User: What is the target, and where does the binder sit?

Reply: It is YciE, a ferritin-like metal-binding protein from Oceanospirillaceae, possibly just one domain. The modelled site is a mostly helical surface with an adjoining loop.

User: Here is the target: MSYRTVGDILEFSEGLHRHASALYEQLRDDTQRERVDMMLKLLADHEQRLATALERYRDGNKAAILNEWHQFEAADVADIVMDAKELHMDISVTELVQLALKVDDYLISAYQQLAAEASSAEVRALFEDLANLEQAEKISAVRAALSVDDW

And the starting nanobody: QVQLVESGGGLVQAGGSLRLSCAVSGRTSNIRFFGWFRQAPGKEREFVAGIQWKDGATYVADSAKGRFTISRDNAKNSVYLQMDSLKPEDTALYYCAASHFPFGYGADWEGLSDYWGQGTQVTVSS

Predicted complex (target, then binder):
């Protein structure tokens, strides 16, 4: 059974998004395919926006809220963290989107569970807001992917 | 984007000392953890030591405890590995790595590292 503060959970979530963004940017150096490069840029920006939002939530909350302890499992990071060996030059736009959504779907589920188990109304509202933010960015990423695929 | 360049490797006698340096450049404001890894021929890359950027807490693998010390110099954007009481089994290619993840999440520090240097060779003769 693992416990983390709200602040630690936000740091972990930010790390996931920045890791994904870094991988997508690195792959742009390797790909020769214009549509894949466009999608990598869109996904890197998507992840960067989410990381920046998490940083703002951390900066905008009281220390008391950030120091609250909650049960949080960060296990199976290998199941959600992409590395360069899983991304290759033949990868399709569809495959890229599917990999990117694994991070978003993991965090949406984690935030919903944290909100349901929250010890205070403020912590519940924080994680509900984060779940909604992730869902909105997920929809935006899917719409962008459909636009790239139509070309 | 973060770039890491290792230096300070070389040939040293058993019982000797060596100091590795990792020069860090690029956008580092969101890096939470720096680490040293090593890979001996025919073996998997393994964690050696790491430093959490927020509070300076350090972590050293059991094989290196009491012999290796990791430190940082924020003014020079550098991370160091001081290696004392070197043994032939310390012979390896040593890599500096940086991560957006703080220490204490996940079991696989190699997989959590976002940026890697090219490595510097350390050879310990008996």
């Amino acid at each position: 059974m693992s416990y983390r503060t709200v602040g630690d959970i936000l740091e972990f979530s930010e790390g996931l998004h920045r890791h994904a963004s870094a991988l997508y940017e690195q792959l742009r150096d390797d790909t020769q395919r214009e549509r894949v490069d466009m999608m990598l840029k869109l996904l890197a920006d998507h992840e960067q926006r989410l990381a920046t939002a998490l940083e703002r939530y951390r900066d905008g909350n009281k220390a008391a809220i950030l120091n609250e302890w909650h049960q949080f499992e960060a296990a199976d990071v290998a199941d959600i963290v992409m590395d360069a060996k899983e991304l290759h030059m033949d990868i399709s736009v569809t495959e890229l989107v599917q990999l990117a959504l694994k991070v978003d779907d993991y965090l949406i589920s984690a935030y919903q569970q944290l909100a349901a188990e929250a010890s205070s109304a403020e912590v519940r509202a924080l994680f509900e807001d984060l779940a909604n933010l992730e869902q909105a960015e997920k929809i935006s990423a899917v719409r962008a992917a459909l636009s790239v695929d139509d070309w | 984007q973060v770039q890491l360049v290792e230096s300070g490797g070389g040939l040293v006698q058993a019982g000797g000392s060596l100091r590795l340096s990792c020069a860090v450049s690029g956008r580092t404001s969101n890096i939470r953890f720096f680490g040293w890894f090593r890979q001996a021929p025919g073996k998997e890359r393994e964690f050696v030591a790491g430093i959490q950027w927020k509070d300076g807490a350090t972590y050293v693998a059991d094989s290196a405890k009491g012999r290796f010390t990791i430190s940082r110099d924020n003014a020079k954007n550098s991370v160091y590995l001081q290696m004392d009481s070197l043994k032939p089994e310390d012979t390896a290619l040593y890599y500096c790595a940086a991560s957006h993840f703080p220490f204490g999440y996940g079991a696989d520090w190699e997989g959590l590292s976002d940026y890697w240097g090219q490595g510097t060779q350390v050879t310990v003769s008996s």

Numbering is sequential along each chain, with no antibody scheme. Changes are always in the binder, and the residues they touch are the target's.

Reply: Every structure and binding effect here is a presumably reasonable computed guess, not a measurement.

User: In CDR3, Phe101 rests on Phe12, Gly15, Leu16 and His19, while Gly104 grazes Arg4. What is expected from phenylalanine 101 to leucine with glycine 104 to tryptophan?

Reply: Probably improved binding, making this the current lead. The pose shifts, Leu101 keeps the same partners, and Trp104 packs against Phe12. Extra hydrophobic burial may help, though neither change is isolated.

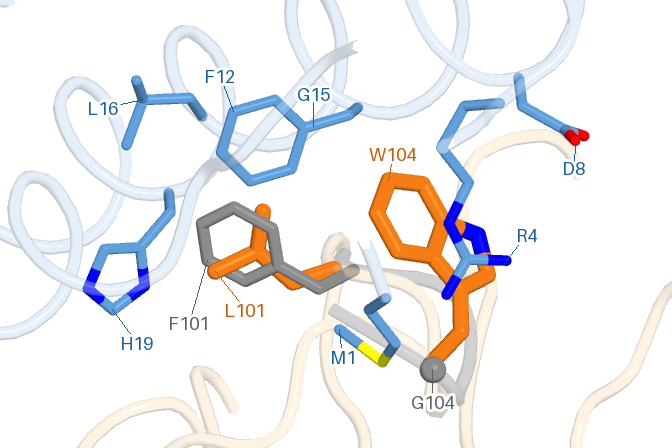
Phenylalanine 101 to leucine and glycine 104 to tryptophan by target Phe12 and Leu16, with old side chains gray, new ones orange and target residues blue. In every panel, a dashed line is a polar contact in that particular model; a bond that most other predictions lack is treated as absent in the text.

User: Ala107 has no steady contact and Leu112 brushes His19. Do alanine 107 to threonine and leucine 112 to tyrosine weaken binding?

Reply: Yes, it is predicted to be far weaker, with no reliable pose. Tyrosine may be too bulky there, but the threonine could also be responsible.

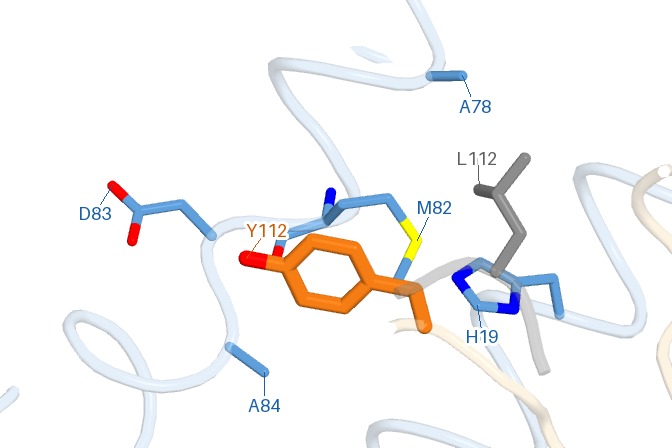
Leucine 112 to tyrosine, laid onto the earlier pose near target His19 and Met82.

User: Arg27 in CDR1 sits near the like-charged Arg18, and Gly111 grazes His19. Do arginine 27 to tyrosine and glycine 111 to lysine do anything?

Reply: Yes, they strengthen predicted binding, and both carry forward. Tyr27 has no steady partner, while Lys111 reaches lightly to His19, Ala78, Val81 and Asp83. Relieved repulsion or a positive charge near Asp83 could explain it.

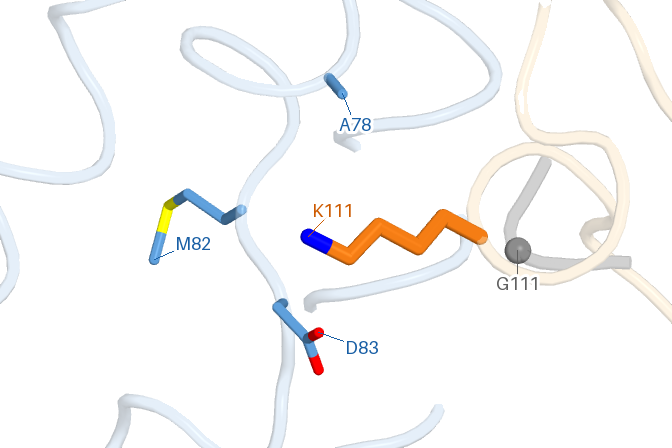
Glycine 111 to lysine near target Ala78, Met82 and Asp83.

User: Asn30 leans on Arg18. Asp114 hydrogen-bonds to His19, touches Ala22 and makes a backbone bond to Gln26. Do asparagine 30 to aspartate and aspartate 114 to valine improve or spoil binding?

Reply: They improve it in the prediction, and this becomes the current lead. Asp30 forms a salt bridge with Arg18, despite the nearby acids Glu14 and Glu55. Val114 gives up the His19 hydrogen bond, keeps the backbone one and packs on His19, Ala22 and Leu23. Charge pairing and hydrophobic fit may both contribute.

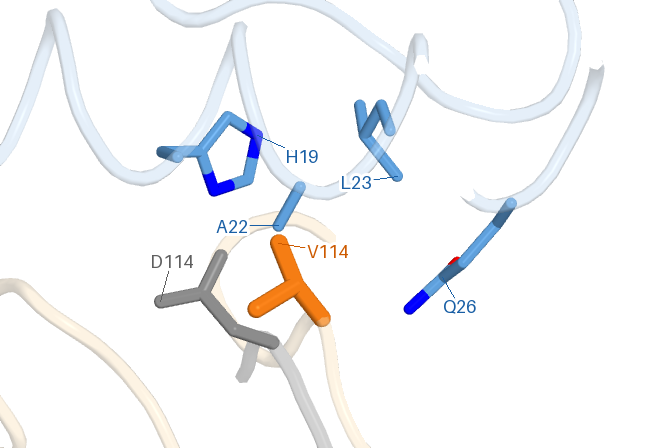
Aspartate 114 to valine beside target His19, Ala22, Leu23 and Gln26.

User: Leu112 now touches Val81 and bonds to His19 through its backbone, and Tyr115 covers Ala22. Would ordering leucine 112 to isoleucine with tyrosine 115 to arginine get me a better or worse binder?

Reply: Far worse, by prediction, and no trustworthy pose emerges. Isoleucine's branching might distort the loop, or arginine might suit Ala22 poorly.

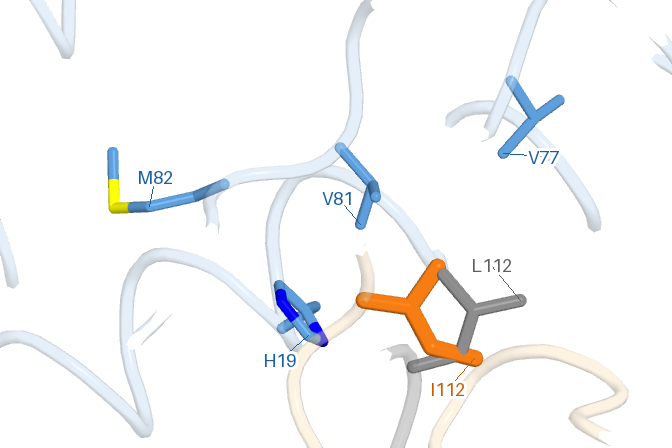
Leucine 112 to isoleucine, laid onto the earlier pose near target His19 and Val81.

User: Asp30 pairs with Arg18, Arg32 pairs with Glu14 near Arg58, and Leu101 contacts Phe12, Gly15 and Leu16. What should I expect from aspartate 30 to asparagine, arginine 32 to glycine and leucine 101 to phenylalanine?

Reply: Probably greatly diminished binding, with no dependable pose. Removing both CDR1 salt bridges is a plausible cause, since the starting design accommodates Phe101.

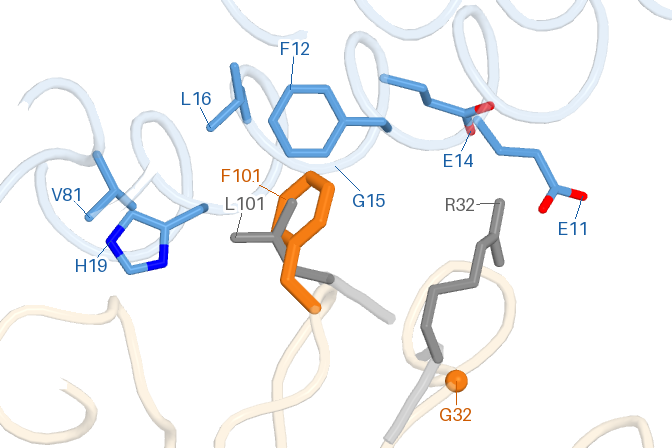
Leucine 101 to phenylalanine and arginine 32 to glycine, laid onto the earlier pose by target Phe12 and Glu14.

User: Arg32 still pairs with Glu14, while Phe103 and Ser113 lack steady contacts. Do arginine 32 to lysine, phenylalanine 103 to glycine and serine 113 to phenylalanine make a weaker binder?

Reply: No, a stronger one in the model, so all three join the current lead. Lys32 lies against Glu11, losing both the salt bridge and the repulsion from Arg58. Gly103 has no steady partner and Phe113 grazes His19. Elsewhere, binder Leu101 gains Val81, Tyr105 gains Val77 and Lys111 bonds to Val81's backbone, though Leu112 loses its His19 bond. CDR3 may simply settle better.

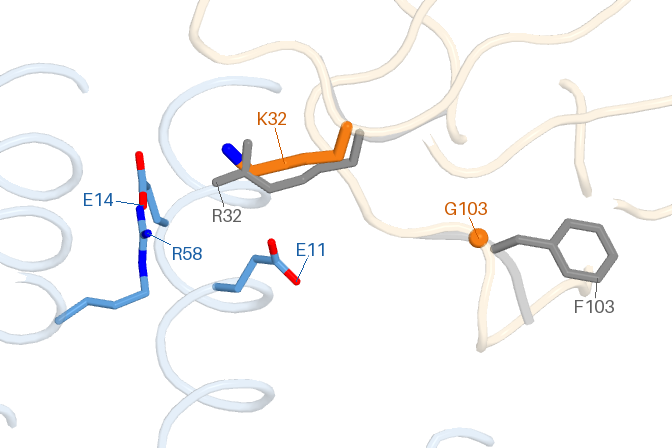
Arginine 32 to lysine and phenylalanine 103 to glycine, with target Glu11, Glu14 and Arg58.

User: Neither Tyr27 nor Trp109 has a steady contact. Do tyrosine 27 to arginine and tryptophan 109 to leucine matter at all?

Reply: Not really, they are predicted to be neutral, so the current lead stays. Arg27 finds no partner and Leu109 only brushes Val77, suggesting both positions are peripheral.

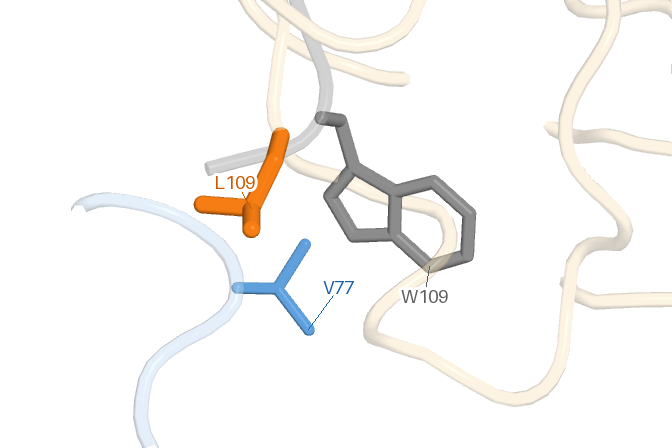
Tryptophan 109 to leucine near target Val77.

User: Asp30 pairs with Arg18, and Leu101 sits among Phe12, Gly15, Leu16 and Val81. Do aspartate 30 to asparagine and leucine 101 to lysine help or spoil binding?

Reply: They are expected to spoil it badly, leaving no credible pose. Burying a charge in that hydrophobic patch is probably costly, and the salt bridge goes too.

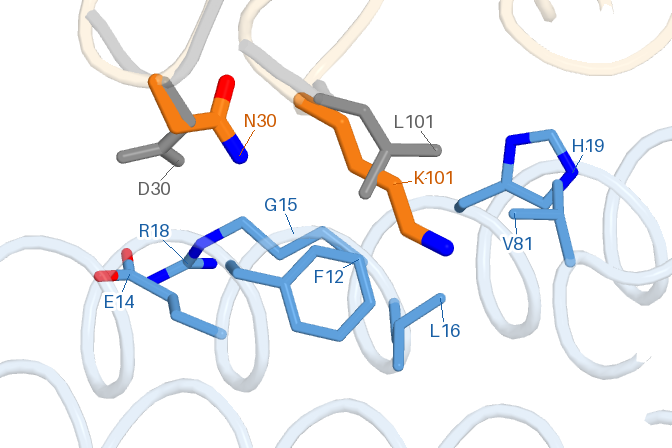
Leucine 101 to lysine and aspartate 30 to asparagine, laid onto the earlier pose by target Phe12, Leu16 and Arg18.

User: Leu101 fills that patch, and Val114 lies on His19, Ala22 and Leu23. Is leucine 101 to methionine with valine 114 to glutamine better or worse than the current lead?

Reply: Worse; predicted binding drops. Met101 loses Val81. Gln114 hydrogen-bonds to His19 but loses the backbone bond to Gln26, and binder Tyr115 leaves Ala22. New salt bridges from binder Lys32 and Lys54 apparently do not compensate.

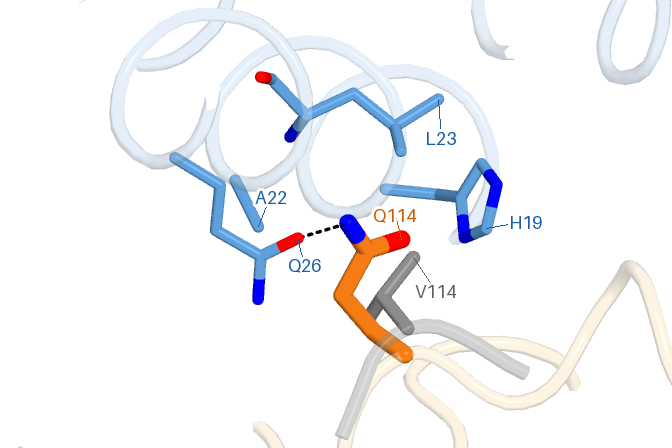
Valine 114 to glutamine beside target His19, Ala22, Leu23 and Gln26.

User: Tyr27 and Ala107 have no steady partners. What is the expected outcome of tyrosine 27 to arginine with alanine 107 to isoleucine?

Reply: Probably unchanged binding. Ile107 makes no steady contact, and Arg27 approaches Arg18 without evident cost. That hints that the earlier gain owes more to Lys111 than to Tyr27.

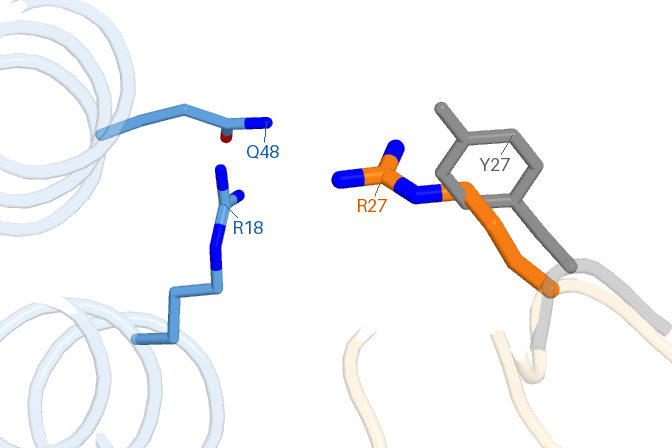
Tyrosine 27 to arginine near target Arg18 and Gln48.

User: Back to Leu101 by Phe12 and Val114 by Leu23: do leucine 101 to valine and valine 114 to phenylalanine weaken binding?

Reply: No, predicted binding is unchanged. Val101 loses Val81, while Phe114 keeps valine's packing partners and rests on Gln26 without the backbone bond. Both spots seem to accept hydrophobic groups of different sizes.

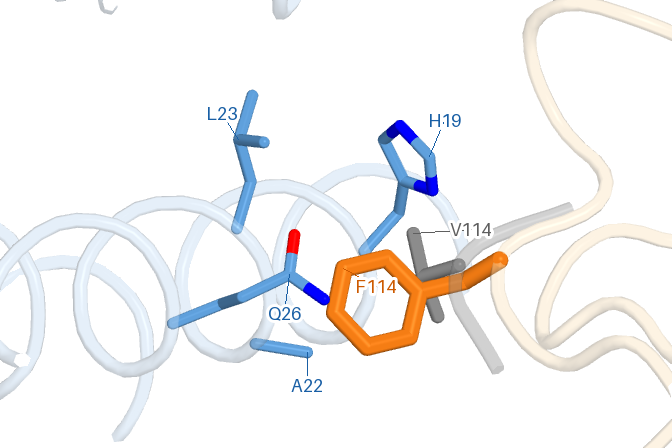
Valine 114 to phenylalanine against target His19, Ala22, Leu23 and Gln26.

User: Asp30 pairs with Arg18, Leu101 occupies its patch and Pro102 touches Glu11. Do aspartate 30 to threonine, leucine 101 to isoleucine and proline 102 to leucine have any effect?

Reply: Not really, they are modelled as neutral. Thr30 still packs on Arg18, Ile101 swaps Leu16 for His19, and Leu102 keeps Glu11. The salt bridge therefore looks dispensable here.

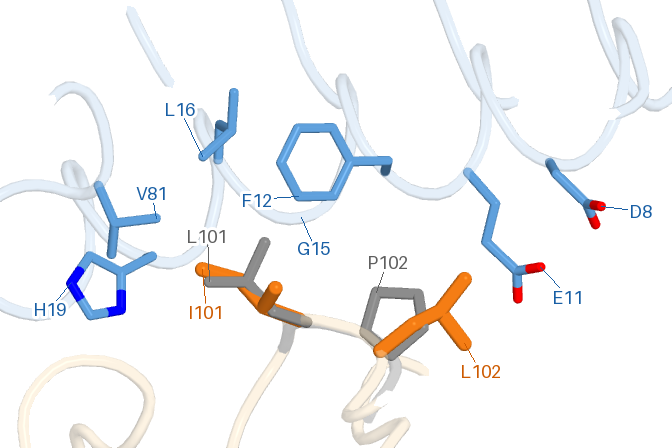
Leucine 101 to isoleucine and proline 102 to leucine by target Glu11, Phe12 and Val81.

User: His100 contacts Gly15 and Arg18, and Tyr105 contacts Phe12 and Val77. Do histidine 100 to methionine and tyrosine 105 to leucine improve or spoil things?

Reply: They seem to do neither in the prediction. Met100 keeps Arg18 and Leu105 keeps both partners, so packing probably matters more than having a ring.

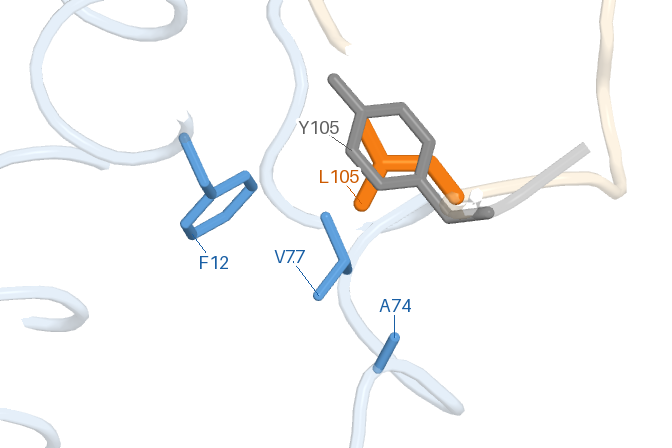
Tyrosine 105 to leucine near target Phe12, Ala74 and Val77.

User: With His100 on Gly15 and Arg18, and Val114 on His19, Ala22 and Leu23, is histidine 100 to glutamate plus valine 114 to leucine better or worse?

Reply: Worse; computed binding falls. Leu114 preserves valine's contacts, while Glu100 touches Arg18 and His19 without forming a salt bridge. Binder Leu101 loses Val81 and Tyr115 loses Ala22. An unpaired charge is the likelier cause, though it is not isolated.

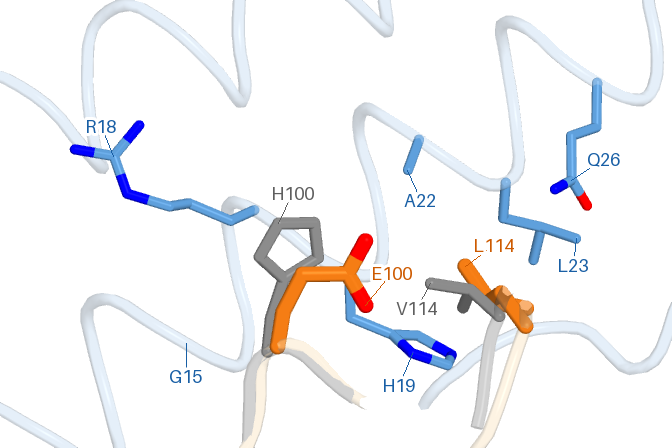
Valine 114 to leucine and histidine 100 to glutamate by target Arg18, His19 and Leu23.

User: Lys54 in CDR2 has no steady contact, His100 lies on Gly15 and Arg18, and Leu101 is in its patch. What about lysine 54 to serine, histidine 100 to tyrosine and leucine 101 to phenylalanine?

Reply: Probably unchanged binding. Ser54 stays unengaged, and both new rings add His19, while binder Trp104 loses Phe12. The gains and loss may cancel.

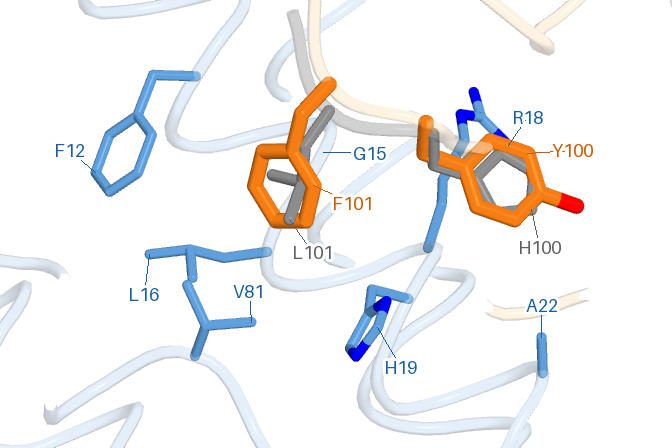
Leucine 101 to phenylalanine and histidine 100 to tyrosine by target Phe12, Arg18 and His19.

User: Which design comes out best, and what does this target want?

Reply: The best is the mutant that introduces Lys32, Gly103 and Phe113, predicted to bind far better than the start, with a confident interface: QVQLVESGGGLVQAGGSLRLSCAVSGYTSDIKFFGWFRQAPGKEREFVAGIQWKDGATYVADSAKGRFTISRDNAKNSVYLQMDSLKPEDTALYYCAASHLPGWYGADWEKLFVYWGQGTQVTVSS

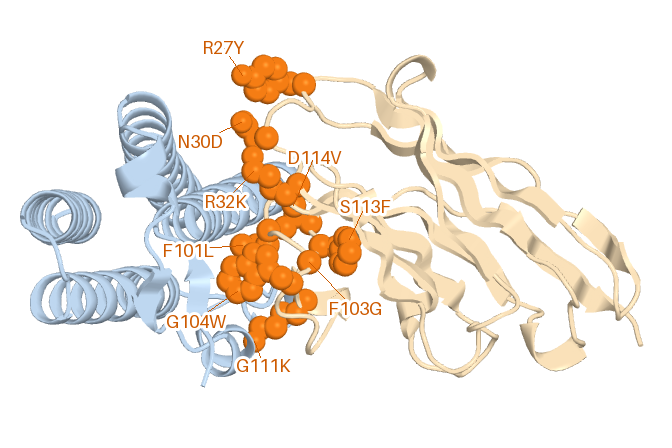
The final complex, with the target pale blue, the binder pale orange and side chains that differ from the start as orange spheres.

The predictions favor a hydrophobic CDR3. Binder position 101 needs a nonpolar side chain against the target's Phe12, Gly15 and Leu16, and 114 suits one against His19, Ala22 and Leu23. Binder Trp104 covers Arg4, Phe12, Phe72 and Ala74, with tyrosine or leucine at 105 on Phe12 and Val77. Binder Lys111 bonds to the backbone of Ala78 and Val81. Facing the target's Arg18, the models favor aspartate or threonine at 30 and an uncharged residue at 100.

Avoid lysine at 101, glutamate at 100, glutamine at 114 and glycine at 32, and be wary of replacing binder Leu112 or Tyr115. Each warning comes from combined changes, so individual blame remains uncertain.